The surface this nanobody covered was made up of one face of a helix, the loop leading into it, and neighbouring loops. It belongs to a PID domain-containing protein from Spirurina. All structures and all shifts in binding described here came from computation, and none was checked by experiment.

Target sequence: MSTLTINSNSAAQFFTFPFRRRKQRYTINPPDENYNVIYLGNVLTIMAKGDECVEKPLNLMWKTYCSKQRVDLSMKLSITRSGLKAETKQLGVTEYWAHRITYCVAPSDYPRLFCWVYKHEGKRMKPDLRCHAVLCKRTSDPFIMERRLIEYLQTALQLTSLKKENISISK

Starting nanobody: QVQLQESGGGLVQAGGSLRLSCAASGSTSNIDYMGWYRQAPGKQRELVAVILLKYIKYADSVKGRFTISRDNAKNTVYLQMDSLRPEDTAVYYCNATDATSTDDEYWGQGTQVTVSS

Modelled complex:
């Protein structure tokens, strides 16, 4: 079990970033799917949505990051139609499925942080909701990521509903 | 190569208004994100208001008092600041990013806003 939980420090599981070539000047694409970030870890939370569910987790992760003298956990974070894909050098790929991402935000008080709340598989009837956070390169990246992820989450919910409907019909 | 030029800062009494402007020049055809950040002495820089394409975001502390707008023809972003409070005192920085790169972001030099009580 990879330890991605942080109550007061980084629980680091990491993999190599696949490098992405800089886009050509002529390419008029949406912002990159991939962001080179520093993973700050995750903290347990009790609410699935709203700024209150991330306020204390973000404060804890940020304080921990600022107080530590350690090697940063580099991560390539990709925003996809199926959710988030996190790649680190040492642990390979971790996927955060869209239907389990309950919230995401670019918090105004932390201009380079982006975070999401994920419903991990809980044990024995206990929910396991965690706020995950990353430190972005550009101060604009968190809001760009927020808008992209929200759009993809909405699309994924629609596709999931259609798949469930199709499966029921085919029975 | 994008240059950002801020203007409109200054000294104003509490309850007053200021309008900040930030003009982008140079290779601006791919700028899709512009906005304002501020930093008070001893504090971290924080978001004030930003525009990404059709989306606008404000910090909670300024909602209802500040209005961001953008003139795409002039590549200029504005911040109308009304009902100013002493806690709005800070250096205000313009920020812009290039839609075609994840590495290119641009900052203005900052403009001081001082709100006296």
């Amino acid at each position: 079990m990879s330890t991605l939980t942080i109550n007061s420090n980084s629980a680091a599981q990491f993999f190599t970033f696949p490098f992405r070539r800089r886009k050509q000047r002529y390419t008029i694409n949406p912002p990159d799917e991939n962001y080179n970030v520093i993973y700050l870890g995750n903290v347990l939370t009790i609410m699935a949505k709203g700024d209150e569910c991330v306020e204390k987790p973000l404060n804890l992760m940020w304080k921990t990051y600022c107080s530590k003298q350690r090697v940063d956990l580099s991560m390539k974070l990709s925003i996809t139609r199926s959710g988030l894909k996190a790649e680190t050098k040492q642990l390979g790929v971790t996927e955060y499925w869209a239907h389990r991402i309950t919230y995401c935000v670019a918090p105004s008080d932390y201009p380079r942080l982006f975070c999401w709340v994920y419903k991990h598989e809980g044990k024995r009837m206990k929910p396991d909701l965690r706020c995950h956070a990353v430190l972005c390169k550009r101060t604009s990246d968190p809001f760009i990521m927020e808008r992209r992820l929200i759009e993809y989450l909405q699309t994924a919910l629609q596709l999931t509903s259609l798949k469930k409907e199709n499966i029921s019909i085919s029975k | 190569q994008v240059q950002l030029q801020e203007s409109g800062g200054g000294l104003v009494q509490a309850g007053g208004s200021l309008r900040l402007s930030c003009a982008a020049s140079g290779s601006t055809s791919n700028i899709d994100y512009m906005g304002w950040y501020r930093q008070a002495p001893g504090k971290q820089r924080e978001l004030v208001a930003v525009i990404l394409l059709k989306y606008i975001k404000y910090a909670d502390s300024v909602k209802g008092r500040f209005t961001i707008s953008r003139d795409n023809a002039k590549n200029t972003v504005y911040l109308q600041m009304d009902s100013l409070r002493p806690e709005d005192t800070a250096v205000y920085y313009c920020n812009a990013t290039d839609a075609t790169s994840t590495d290119d972001e641009y900052w203005g030099q900052g403009t001081q806003v001082t709100v006296s009580s």

Residues are numbered sequentially along each chain, without an antibody numbering scheme. In the starting model, the binder's CDR1 and CDR2 lay against the target helix around F143 and R147, while CDR3 ran along the target loop from K137 to T139. Each step was compared with the template, the best design up to that point.

We begin in CDR3 with D103N, which gave a large predicted loss of binding. The aspartate had formed a salt bridge with the target's K137, and the variant could not be placed reliably on the target. Asparagine keeps the shape but drops the charge, a possible cause that this step alone could not establish.

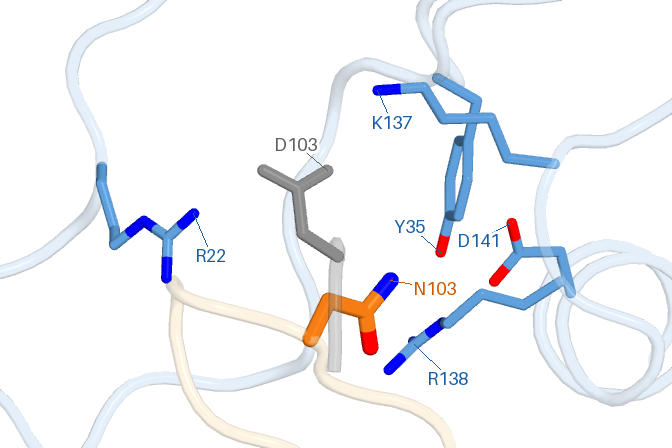
D103N laid onto the template's pose near target K137 and R138, with the old side chain gray, the new one orange and target residues blue. Each close-up shows one of several predicted models, with close polar atoms joined by dashes; the text goes by what most predictions agree on, which may be fewer bonds.

The second step paired Y33R in CDR1 with Y55W in CDR2, and was predicted to impair binding severely. Y33 had rested against target S140 and F143, while Y55 had lain along R147 and hydrogen-bonded to E151. No dependable complex emerged, and the pair could not tell us which substitution was responsible.

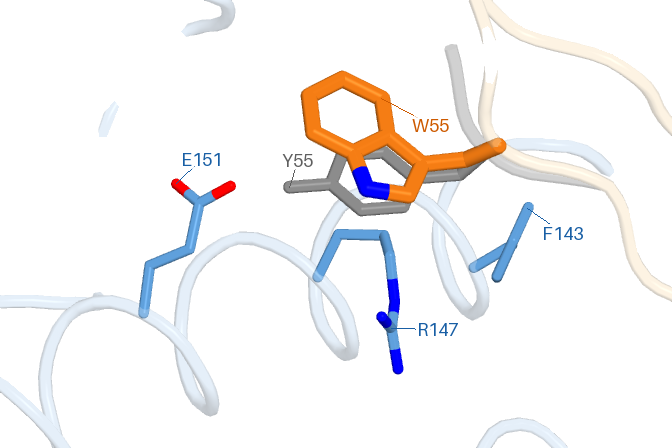
Y55W superimposed on the template's pose beside target F143, R147 and E151.

Y55D with D103E also brought a steep predicted loss. The first removed the ring lying against target R147 and put an acid near E151; the second lengthened the salt-bridge partner of K137. Either might have been disruptive, but there was no trustworthy pose to inspect.

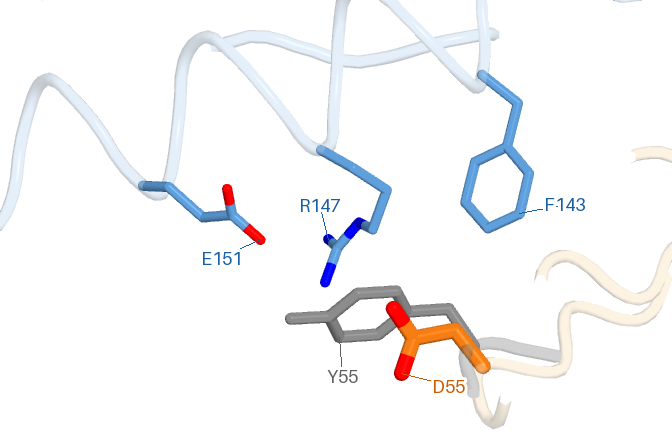
Y55D overlaid on the template's pose, with target F143, R147 and E151.

Next came A99T in CDR3, a predicted gain. The alanine had only grazed target P31, and the threonine only grazed I144. The pose shifted, however, bringing the binder's Y33 against I144 while E105 gave up a hydrogen bond to T139. The benefit may have come from this reseating on the helix more than from threonine's own contact. A99T was carried into the template.

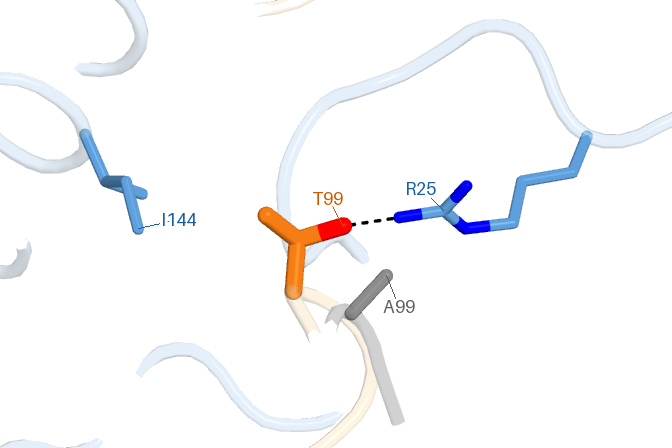
A99T with target R25 and I144.

Combining L52I in CDR2 with E105W in CDR3 was predicted to weaken binding greatly. L52 had nestled among target I28, F143, I144 and R147, and E105 had lain against R138 and hydrogen-bonded to the backbone of T139. The variant found no convincing pose. Altered branching in a snug site or a bulky ring in a polar one could each account for that.

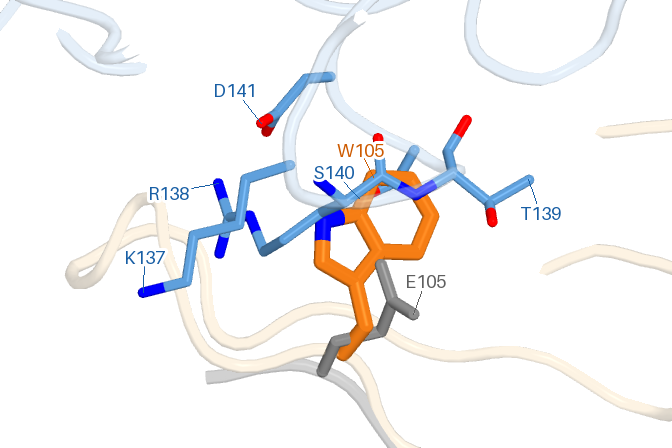
E105W laid onto the template's pose along target K137 to D141.

With D103S, predicted binding was essentially unchanged, and the template stayed as it was. The salt bridge to target K137 disappeared, and serine merely brushed R138. So the bridge was dispensable here, and lost charge alone is a poor explanation for the earlier asparagine result, although that came from a different template.

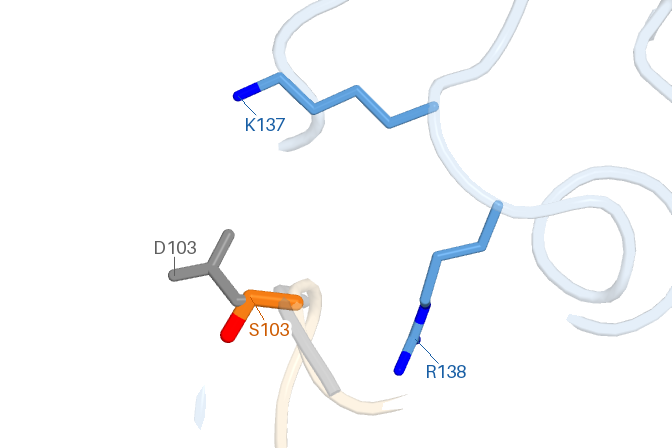
D103S beside target K137 and R138.

The seventh step made three substitutions, D32T in CDR1, Y55W in CDR2 and N95I in CDR3, and together they were predicted to improve binding. Binder position 32 had no stable contact before or after. Tryptophan kept the contact with target R147 but lacked tyrosine's contacts with I28 and F143. Isoleucine settled against T139, where asparagine had only skimmed S140.

Nearby, the binder's E105 gained contact with T139 and a hydrogen bond to the S140 backbone, while Y33 left I144 and Y37 lost its bond to the T139 backbone. A closer fit around T139 was a plausible reason for the gain, though no substitution could yet take the credit. All three entered the template.

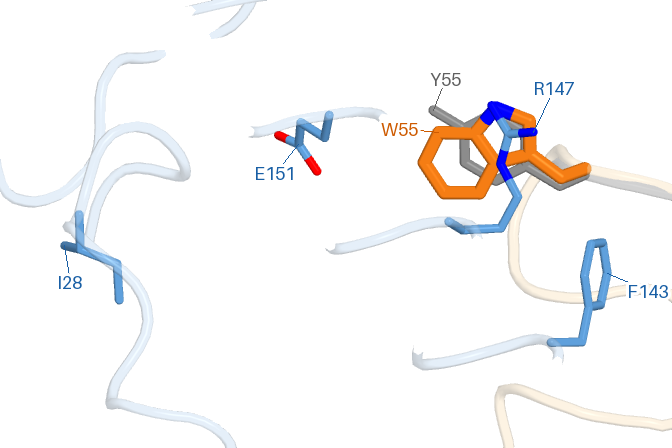
Y55W with target I28, F143, R147 and E151.

Reverting one of them, W55Y, made no appreciable difference to predicted binding and was not kept. Both rings lay against target R147, and tyrosine also reached F143. Either aromatic face apparently suited the long arginine side chain.

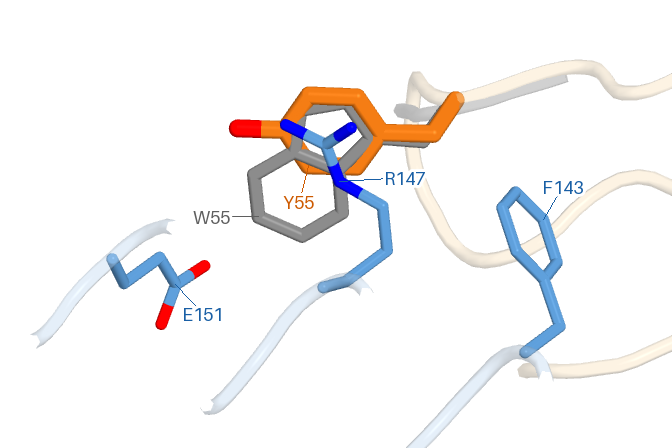
W55Y near target F143, R147 and E151.

For V50Y in CDR2, the prediction was a large loss. Valine had sat directly against target F143, and with tyrosine the complex could not be modelled with confidence. A likely reading is that this spot had room for a small hydrophobic side chain but not for another ring.

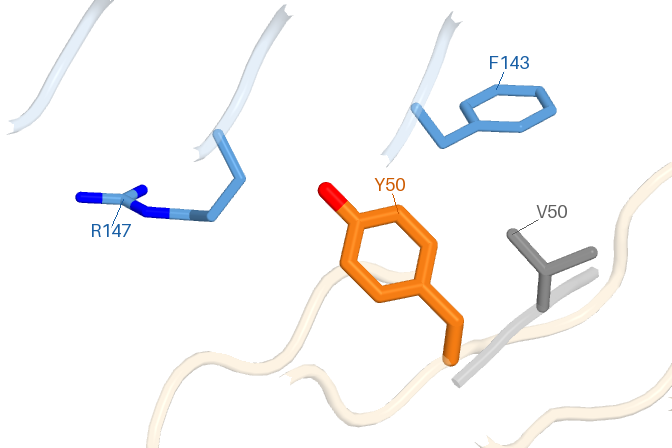
V50Y with target F143 and R147.

W55Y together with T97W in CDR3 was predicted to impair binding badly. T97 had fitted against target R138 and S140, hydrogen-bonding to the latter, and no reliable pose survived. Since W55Y alone had been neutral on this template, suspicion fell on T97W, which replaced a small hydroxyl-bearing residue with a very large one.

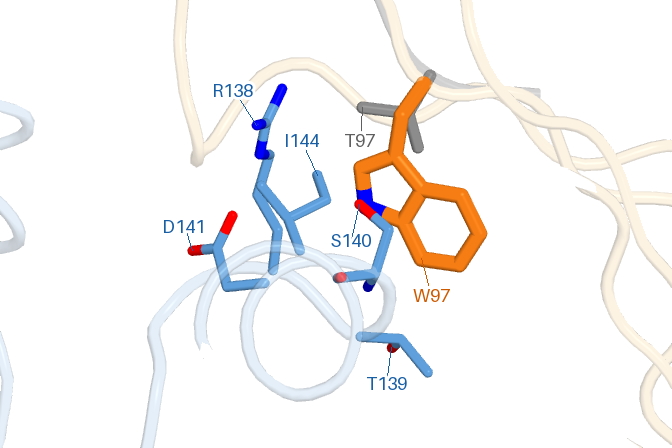
T97W superimposed on the template's pose near target R138, T139, S140 and I144.

Three CDR3 substitutions followed, I95N, T102S and D103S, and predicted binding held about level. Position 95 lost its contact with target T139, position 103 lost the K137 salt bridge, and binder D104 lost a backbone hydrogen bond to R138. S102 kept its own backbone bond to R138, as a main-chain interaction can when the side chain changes. The contacts did not explain why these losses cost so little. The template was retained.

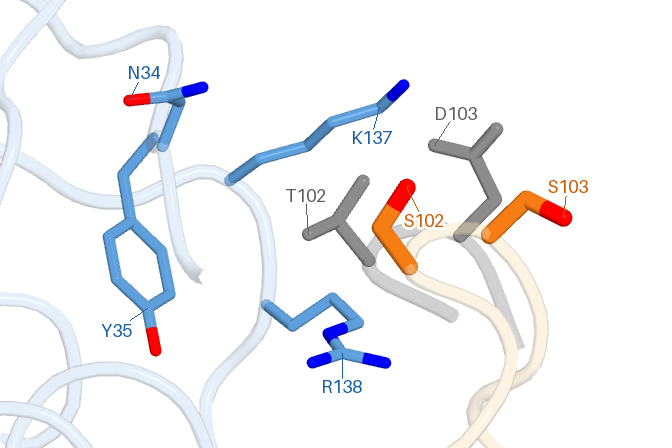
T102S and D103S with target N34, Y35, K137 and R138.

A large predicted loss came from the combination of W55Y, T99M and E105H, which left the binder without a credible pose. T99 had made only slight contact with target I144, whereas E105 had lain against R138 and T139 and bonded to the backbones of T139 and S140. Histidine would struggle to mimic a carboxylate accepting those bonds, but the longer methionine could also have contributed.

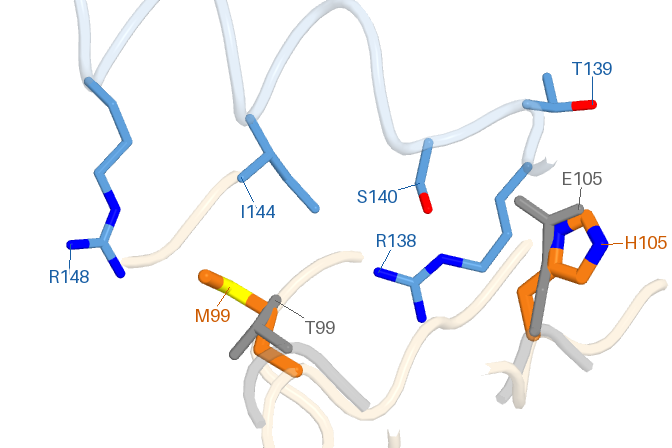
E105H and T99M among target R138, T139, S140, I144 and R148.

Y33R, now on its own, was predicted to reduce binding drastically. Tyrosine had covered target S140 and F143, and the arginine variant could not be positioned reliably. A flexible, charged side chain was probably a poor replacement for a ring on this largely nonpolar patch, and it may have sufficed to cause the loss in the second step.

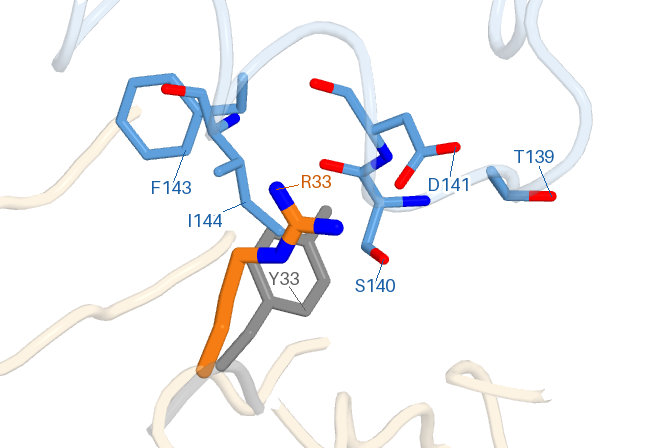
Y33R overlaid on the template's pose beside target S140, F143 and I144.

L52Y with I95E produced a heavy predicted loss. Here there was a pose to examine. Y52 kept leucine's contacts with target F143, I144 and R147 and added a hydrogen bond to the target's D32, while E95 traded isoleucine's close fit against T139 for faint contact with T139 and S140.

The binder's Y33, Y37 and W55 gained contacts, but CDR3 loosened: T102 lost its backbone bond to R138, and E105 lost its snug contact with T139 and its bond to the S140 backbone. New contacts evidently did not compensate, though the two substitutions were never separated.

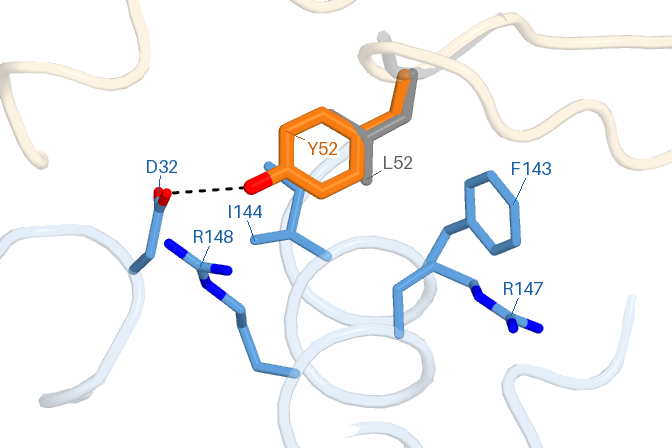
L52Y with target D32, F143, I144 and R147.

The trio Y33P, T102G and D103E was predicted to impair binding sharply, and no dependable pose was found. Proline removed the ring covering target S140 and F143, glycine could have loosened a backbone that bonded to R138, and glutamate lengthened the partner of K137. The result agreed with a need for Y33 without isolating it.

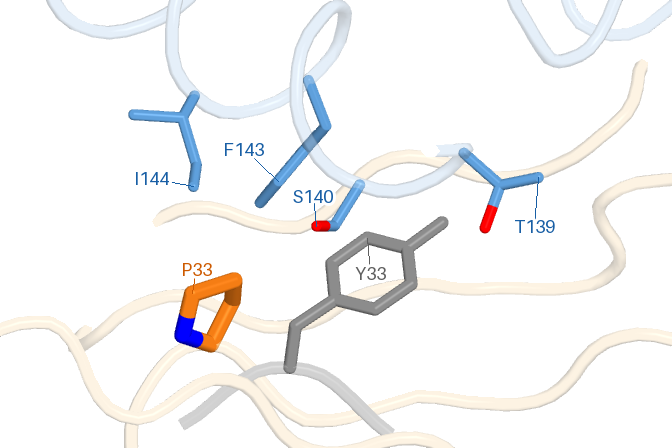
Y33P laid onto the template's pose near target T139, S140, F143 and I144.

Two reversions together, T32D and W55Y, yielded a predicted gain. Binder position 32 still had no lasting contact, but the pose shifted. Where tryptophan had met only target R147, Y55 now touched I28, F143 and R147 and hydrogen-bonded to E151. The binder's Y33 regained I144, L52 reached I28 and L53 reached T27, while K57 lost its salt bridge to E146.

Since W55Y alone had been neutral, the aspartate seems to have mattered indirectly, perhaps by shaping CDR1. Both reversions were carried forward. This template differed from the A99T design only by N95I, which supported a benefit from isoleucine in this setting.

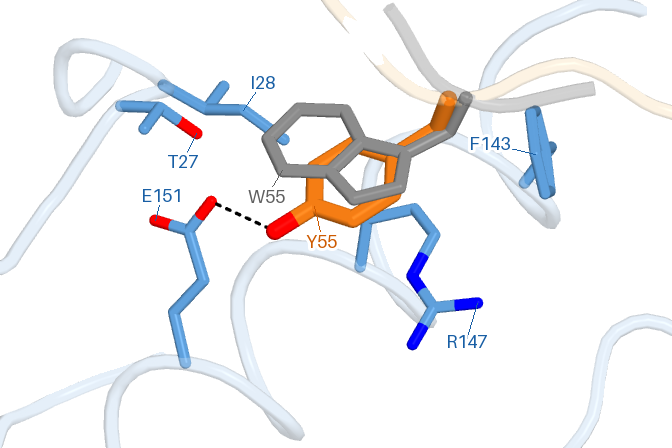
W55Y with target T27, I28, F143, R147 and E151.

In CDR3, T100S with S101K was predicted to impair binding. T100 had shared a backbone-to-backbone hydrogen bond with the target's D32, which serine hardly reached. K101 preserved the backbone bond to R138, but the binder's L53 lost T27 and I28, and Y55 lost I28. The hold on that target loop appeared to slacken, and neither substitution was kept.

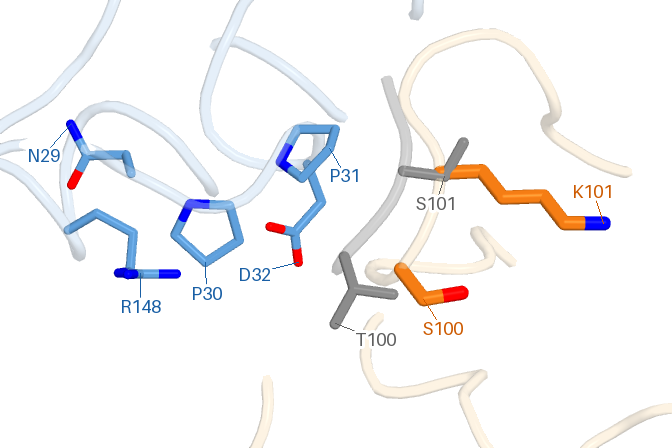
T100S and S101K beside target N29 to D32 and R148.

T100S alone also gave a predicted loss. The backbone bond to the target's D32 vanished, and serine had no consistent contact in its place. The binder's D103 no longer sat near the like-charged target E33, but that relief was not enough. Threonine's branched side chain may have held the backbone in position to make the bond.

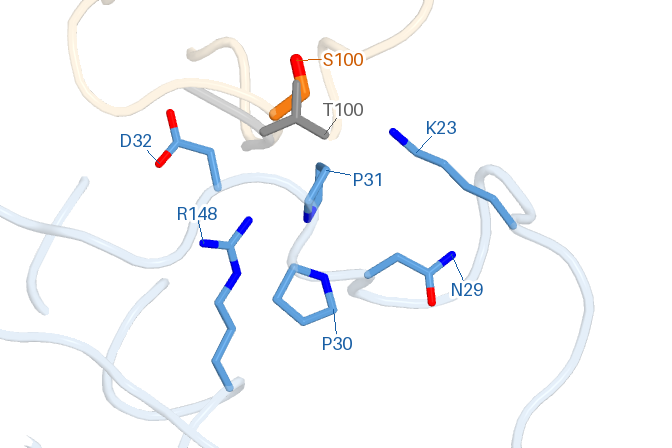
T100S near target N29, P30, P31, D32 and R148.

The best design overall was therefore the template from step sixteen. It differed from the start only by N95I and A99T, yet had a large predicted gain in binding and a confidently modelled interface.

Best design: QVQLQESGGGLVQAGGSLRLSCAASGSTSNIDYMGWYRQAPGKQRELVAVILLKYIKYADSVKGRFTISRDNAKNTVYLQMDSLRPEDTAVYYCIATDTTSTDDEYWGQGTQVTVSS

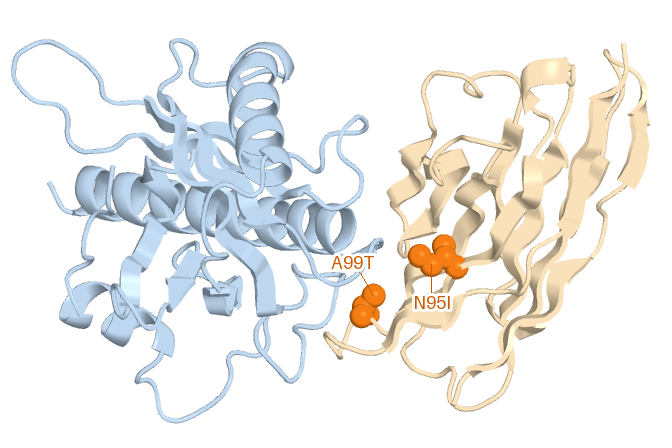
The whole final complex, with the target pale blue, the binder pale orange and the side chains that differ from the start as orange spheres.

So what does this target want? On the helix around F143, I144 and R147, the predictions favor a fitted hydrophobic surface from the binder: tyrosine at 33, compact valine at 50, leucine at 52 and an aromatic at 55, where tyrosine can also bond to target E151. They favor keeping the binder's D32 alongside Y55, although it does not itself hold the target.

Along target R138 to S140, they favor a CDR3 that preserves its backbone bonds to R138, with isoleucine at 95, a small polar threonine at 97 and glutamate at 105. Threonine is also preferred at 99, beside target I144, and at 100, opposite the target's D32. Position 103 tolerated serine, so its salt bridge appears optional.

The predictions argue against arginine at binder position 33, tyrosine at 50, serine at 100 and asparagine at 103. Less firmly, because they were seen only in combination, they discourage rings at 52, 97 or 105 and acids at 55 or 95.